# Tuning a nanobody against a Clostridia kinase

The target is a kinase from Clostridia, possibly just one domain of it.

Target sequence: MRLQTVQDALNQKNIRFEYTEEDGCGSLDFMFRGLKFHVWEYHDGVWGAETNIYEAGRSEDIEGDYEEKIAGEILSWPDMINN

Starting nanobody, numbered sequentially along the chain: QVQLVESGGGSVQAGGSLRLSCAASGSTVSDLRTGWYRQAPGKQRELVAAILTSGETTYADFVKGRFTISRDNAKNTVYLQMNSLKPEDTAVYYCKARPLRSLVKTGKYDYWGQGTQVTVSS

Folding the sequences together gives this model.
């Protein structure tokens, strides 16, 4: 199972997600505050992920320490808006 | 469909420079992760450099300080500036593009150019 650092952040925030894996790459899909988010791994000479975690309408690719960056963003999300 | 056309290859003496170009059509290069790969005879294809949709760059360890990848959105073209060339850089260089999965209607994620030969003589 991949994207463990991101999965741990989602669990800590009590956010439900779907995990899938294809060709050794993990994919996470989830909802937060009514918006759809994704983290889709790729391997293209290096590991990376396509994600819209920073803005729900805008997907981008991230390489390097992408799990830590994505998990950090999720952990920064407010808890109060969906009371 | 994304189409890629490489140019700028050729023969050069060791220590020389070349600039490779990868002209894209069918998609805006700012929506593509674009990379340069090379394959020398008897070796596996390897990543040389990539430029992400964000504009951030990645380089293979063997490249450090010699090559620079860049993108010109107005010309829809990605470049590889190759300096301080060595005979071991002799290979066919390929441009590869990967569009964002969120933007494609099909499952096709990999588009390759035809390749351009780089030959570095001692």
């Amino acid at each position: 199972m991949r994207l463990q650092t991101v999965q741990d952040a989602l669990n800590q925030k009590n956010i439900r997600f779907e995990y899938t894996e294809e060709d050794g790459c993990g994919s996470l899909d989830f909802m937060f505050r009514g918006l759809k988010f994704h983290v889709w791994e790729y391997h293209d000479g290096v590991w990376g992920a396509e994600t819209n975690i920073y803005e729900a309408g805008r997907s981008e690719d991230i390489e390097g320490d992408y799990e830590e960056k994505i998990a950090g963003e999720i952990l920064s999300w407010p808890d109060m808006i969906n009371n | 469909q994304v189409q890629l056309v490489e140019s700028g290859g050729g023969s050069v003496q060791a220590g020389g420079s070349l600039r490779l170009s990868c002209a894209a059509s069918g998609s805006t290069v700012s929506d593509l992760r674009t990379g340069w790969y090379r394959q020398a005879p008897g070796k596996q294809r390897e990543l040389v450099a990539a430029i992400l949709t964000s504009g951030e760059t990645t380089y293979a360890d063997f490249v450090k300080g010699r090559f620079t990848i860049s993108r010109d959105n107005a010309k829809n073209t990605v470049y590889l500036q190759m300096n301080s060339l060595k005979p071991e850089d002799t290979a066919v260089y390929y441009c590869k593009a990967r569009p964002l999965r969120s933007l494609v209607k099909t499952g096709k994620y990999d588009y390759w150019g035809q390749g351009t030969q780089v030959t570095v003589s001692s």

All structures and effects here are computed predictions, so real binding may differ.

## The binder's arginines and the acidic surface near CDR2

Our model estimates that R33W + R98K + S102G sharply diminishes binding. In the starting design, our first template, binder R33 forms salt bridges with target D44 and E63, binder R98 rests against target Y42, and binder S102 hydrogen-bonds to target E50. The variant cannot be placed reliably on the target. Losing a positive charge between acidic residues is a plausible cause, but the three mutations cannot be separated, and none is kept.

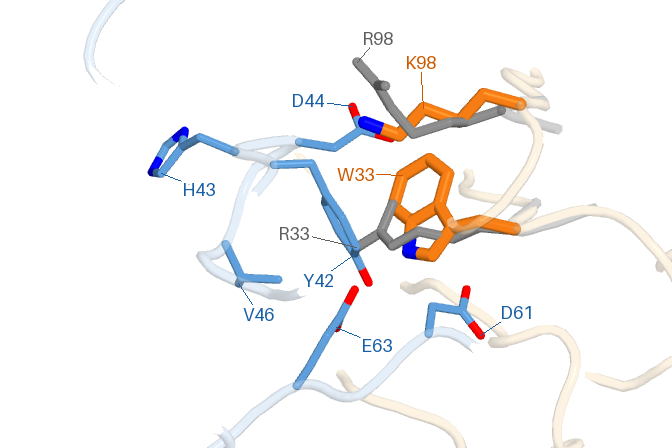
R33W and R98K overlaid on the template's pose near target Y42, D44 and E63, with old side chains gray, new ones orange and target residues blue. Here and below, any dashes link polar atoms that lie close in one sampled model; the discussion ignores those that don't recur across predictions.

With T53V in place, the binder is predicted to hold the target about as before. Valine has threonine's branched shape without the hydroxyl, so this CDR2 residue loses its side-chain hydrogen bond to target D61 while keeping the backbone bond and the packing. Binder R98 also slips off target Y42. The hydroxyl looks dispensable, but removing it gains nothing, and T53 stays.

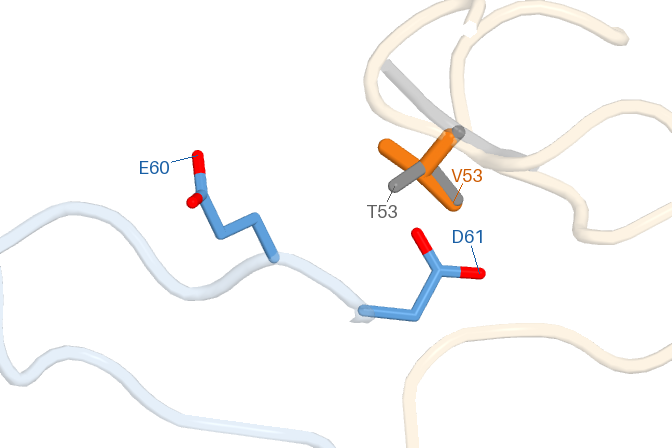
T53V beside target E60 and D61.

Given L52R, the model expects weaker binding. Binder L52, in CDR2, lies against target D61 and E63. Arginine keeps those contacts, reaches target Y42 and adds a salt bridge to E63. However, binder R33 lets go of target D44 and pairs with target E50 and D61 instead. My reading is that the new charge displaces a useful neighbor, which can outweigh an extra salt bridge even on an acidic surface. The template keeps leucine.

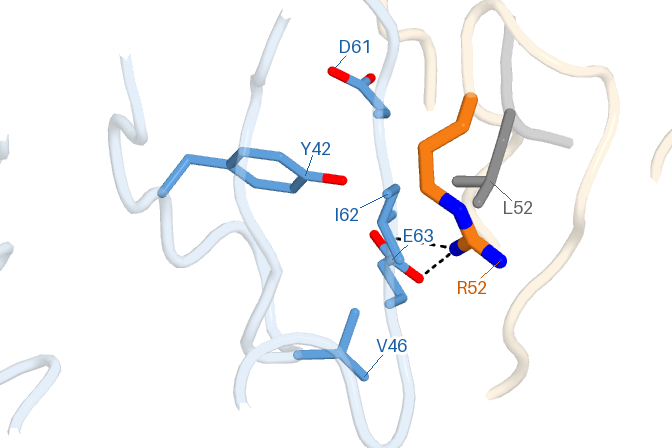
L52R among target Y42, D61 and E63.

The combination L52W + T58G + L100I seems, in the model, to hurt binding badly. In the template, binder L52 and T58 both meet target E63, the latter through a hydrogen bond, while binder L100 sits against target E50 and E60. No trustworthy pose emerges for the variant. Tryptophan may crowd the site and glycine has no hydroxyl to offer, but no single mutation can be blamed. All three are dropped.

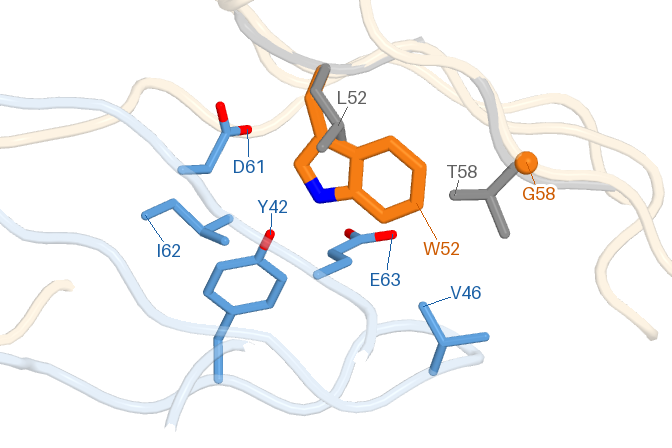
L52W and T58G overlaid on the template's pose near target V46, D61 and E63.

## CDR3 at target E50, and positions outside the contact surface

If we introduce S102A, the prediction is tighter binding. Serine at this CDR3 position hydrogen-bonds to target E50 through both backbone and side chain. Alanine keeps only the backbone bond, and binder L100 gains contact with target S59. A hydroxyl has to shed water to bond at an interface, so it may have contributed little, while alanine may favor the bound shape of the loop. This variant becomes the template.

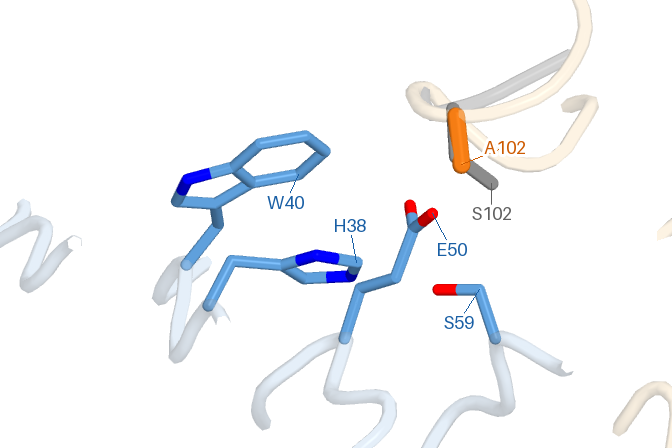
S102A near target H38, W40, E50 and S59.

Our model estimates that T34I leaves binding essentially unchanged. Neither threonine nor isoleucine at this CDR1 position makes lasting contact with the target. Binder T53 stops packing against target D61, at no apparent cost. The template stays as it is.

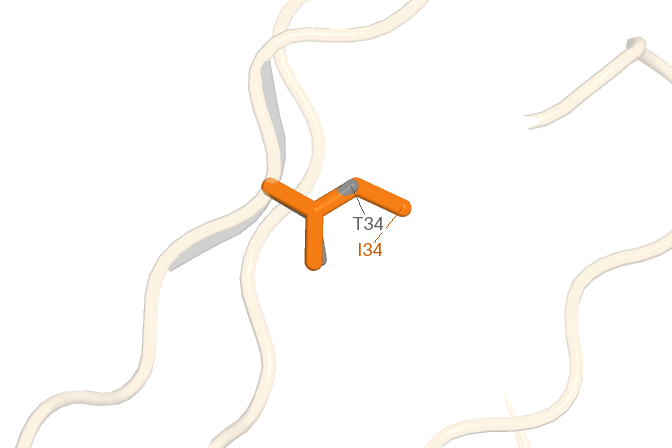
T34I, with no target residue close enough to draw.

Once L100F is made, the binder is expected to bind much as it did. Phenylalanine keeps leucine's contacts with target E50, S59 and E60 and extends to D61, while binder A102 now touches target W40. Meanwhile, binder T53 loses its whole hold on target D61. The larger ring seems to trade CDR2 contacts for CDR3 contacts, and it is not carried forward.

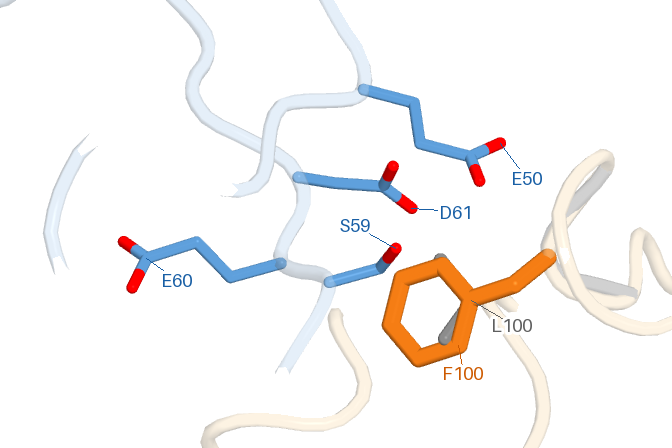
L100F alongside target E50, S59, E60 and D61.

Given T34I + E56S + P99L, the model expects improved binding. These binder positions, one in each CDR, have no steady contact with the target before or after. Elsewhere, binder R98 gains a salt bridge to target E50, and binder L100 leaves target S59.

Removing binder E56 may ease repulsion from the acidic target, and replacing the proline may let neighboring R98 settle differently. Both ideas are inferences. T34I was neutral alone, but that does not tell us how the credit divides in combination. All three mutations enter the template.

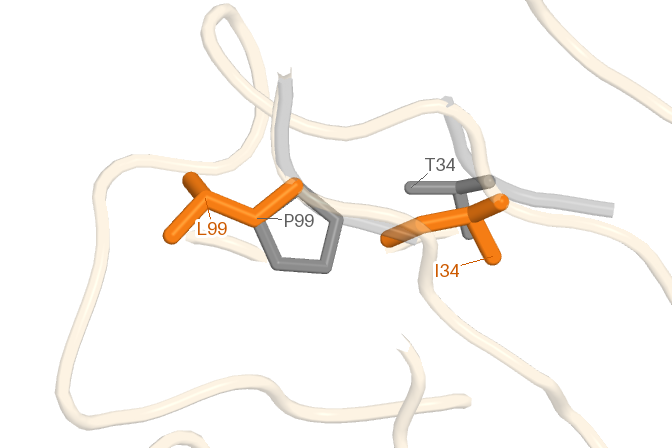
P99L and T34I, with no target residue in drawing range.

## The target's D61 to E63 stretch and the binder's outlying loop positions

L52V appears from the prediction to hurt binding. In the current template, binder L52 spans target D61, I62 and E63, and the shorter valine no longer reaches I62. Next door, binder T53 exchanges its usual bonds and packing with target D61 for a hydrogen bond to that residue's backbone. Binder L100 regains target S59, evidently without compensating. Leucine's reach seems to help seat CDR2, and it stays.

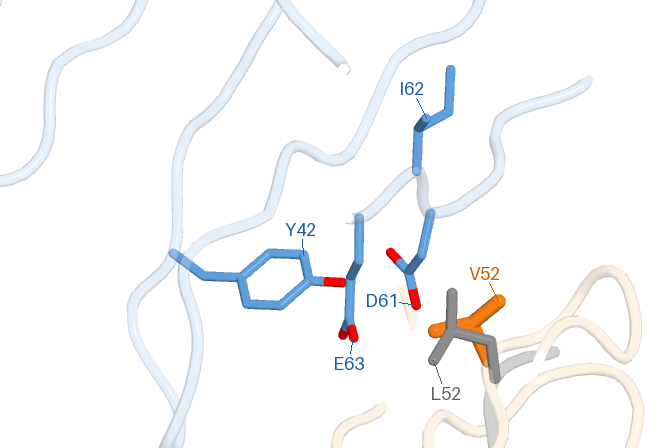
L52V facing target D61, I62 and E63.

If we introduce T28S, predicted binding holds steady. This CDR1 residue has no persistent target contact in either form, so trimming a methyl group gives the interface little to respond to. The template retains T28.

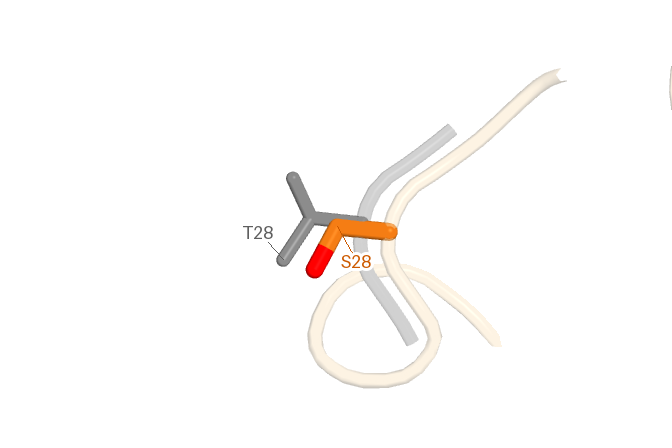
T28S, with no target residue near enough to show.

Our model estimates that V104A boosts binding. Neither residue at this CDR3 position steadily touches the target, although binder L100 recovers its contact with target S59. That contact also returned in the weaker L52V variant, so the contacts do not really explain the gain. An indirect effect on loop shape is possible. V104A joins the template.

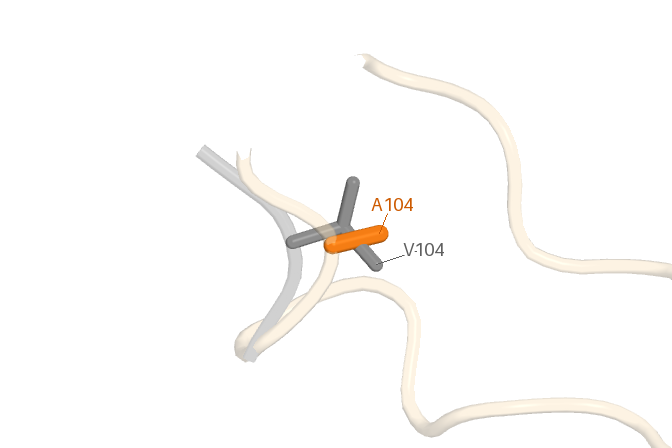
V104A, with no target residue close enough to draw.

With L52F in place, the binder is predicted to bind far more loosely. The ring touches target Y42 and E63 but gives up leucine's contacts with target D61 and I62. Binder R33 loses its salt bridge to target E63 and its hydrogen bond to the backbone of target D44, and binder T53 loses its backbone bond to target D61. A rigid aromatic group here apparently disturbs both CDR1 and CDR2, so the template is unchanged.

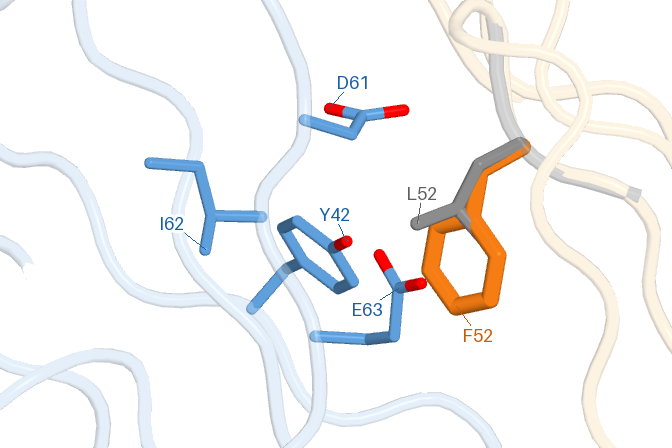
L52F among target Y42, D61, I62 and E63.

Given T53L, the model expects greatly diminished binding. Leucine keeps the backbone hydrogen bond and packing with target D61 and loses the side-chain hydrogen bond. Valine did the same without penalty on an earlier template, so the missing hydroxyl is a poor explanation. Shape is the likelier issue: threonine and valine are compact and branch next to the backbone, whereas leucine branches farther out. T53 is retained.

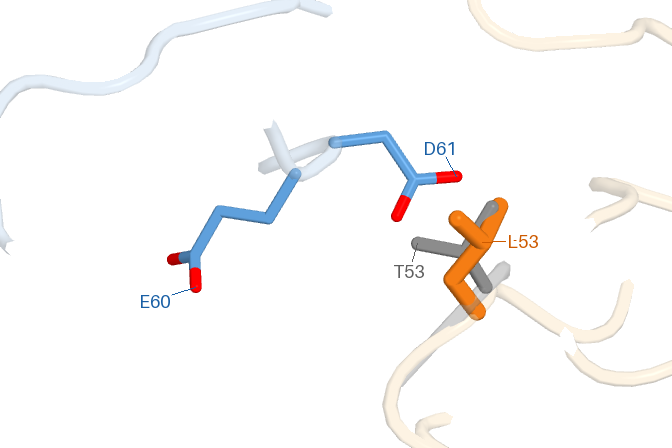
T53L beside target E60 and D61.

## Contacts with target D44, E50 and D61

The combination R33M + T53W + R98L seems, by the model's estimate, to hurt binding severely. It removes the charges that pair binder R33 with target D44 and E63 and binder R98 with target E50. It also puts a bulky ring where binder T53 meets target D61. The variant has no dependable pose, so its contacts are unknown. Any of these mutations could contribute, and none is kept.

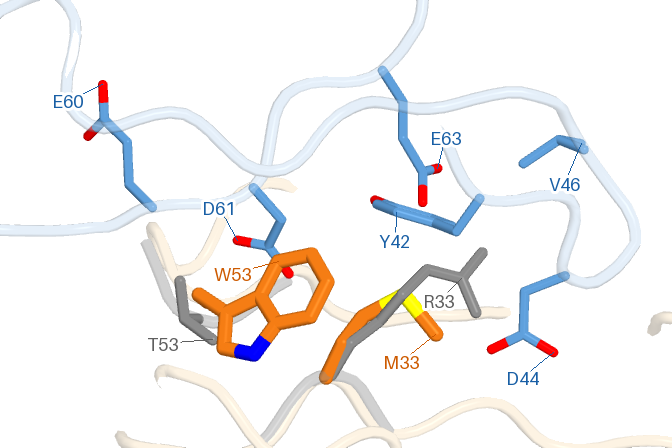
R33M and T53W overlaid on the template's pose near target Y42, D44, D61 and E63.

If we introduce A102G, the prediction is much looser binding. The backbone hydrogen bond to target E50 survives, and only the contact between binder L100 and target S59 disappears, which seems too little for so large a drop. Glycine allows many more backbone conformations, so CDR3 may become harder to hold in its bound shape. Alanine stays in the template.

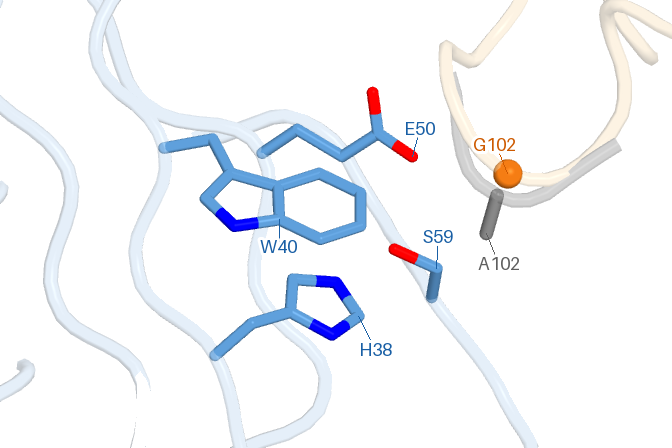
A102G near target H38, W40, E50 and S59.

Our model estimates that R33L + T53K + T58V greatly weakens binding. Binder L33 still lies against target Y42 and D44, but without arginine's salt bridges or hydrogen bond. Binder K53 replaces threonine's contacts with a salt bridge to target D61, and binder V58 touches target V46 instead of bonding to target E63.

Elsewhere, binder R98 gains a salt bridge to target D61, binder L52 leaves that residue, and framework Y37 of the binder loses its hydrogen bonds to target D44. The new charge pairs apparently cannot replace the lost network, though the individual effects are unresolved. The variant is dropped.

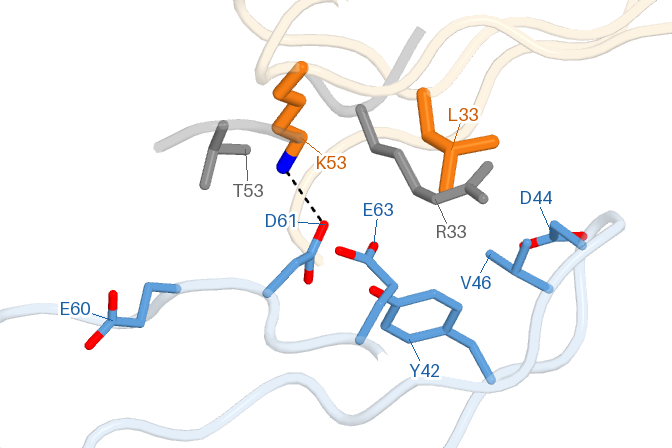
R33L and T53K near target Y42, D44, D61 and E63.

## The whole interface

The best design carries T34I + E56S + P99L + S102A + V104A. It is predicted to bind far better than the starting nanobody, with a confidently modelled interface.

Final sequence: QVQLVESGGGSVQAGGSLRLSCAASGSTVSDLRIGWYRQAPGKQRELVAAILTSGSTTYADFVKGRFTISRDNAKNTVYLQMNSLKPEDTAVYYCKARLLRALAKTGKYDYWGQGTQVTVSS

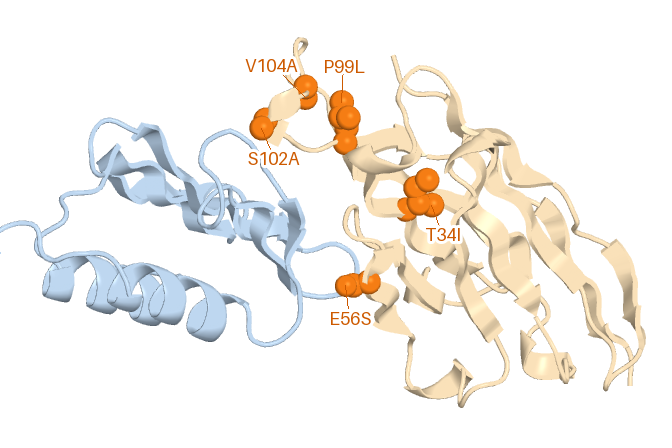
The final complex, with the target pale blue, the binder pale orange and side chains that differ from the start as orange spheres.

The predictions favor a binder that meets this acidic surface with well-placed positive charges: R33 at target D44 and E63, K96 at target D44, and R98 at target E50. Binder Y37 and T58 add hydrogen bonds to target D44 and E63, respectively, while binder L47 covers target G45 and V46 and binder R101 lies against target W40. None of these was mutated alone, so their roles rest mainly on modelled contacts.

The single mutations give firmer guidance. Binder position 52 favors leucine over shorter, aromatic or positively charged replacements. Position 53 suits a compact branched residue, threonine or valine, and position 100 accepts leucine or phenylalanine. At 102, where the backbone bonds to target E50, alanine does better than serine and far better than glycine.

The predictions argue against bulk at binder positions 52 and 53, glycine at 102 and, less certainly, removing R33. They also favor looking beyond the contact surface, since four of the five retained mutations make no steady contact with the target.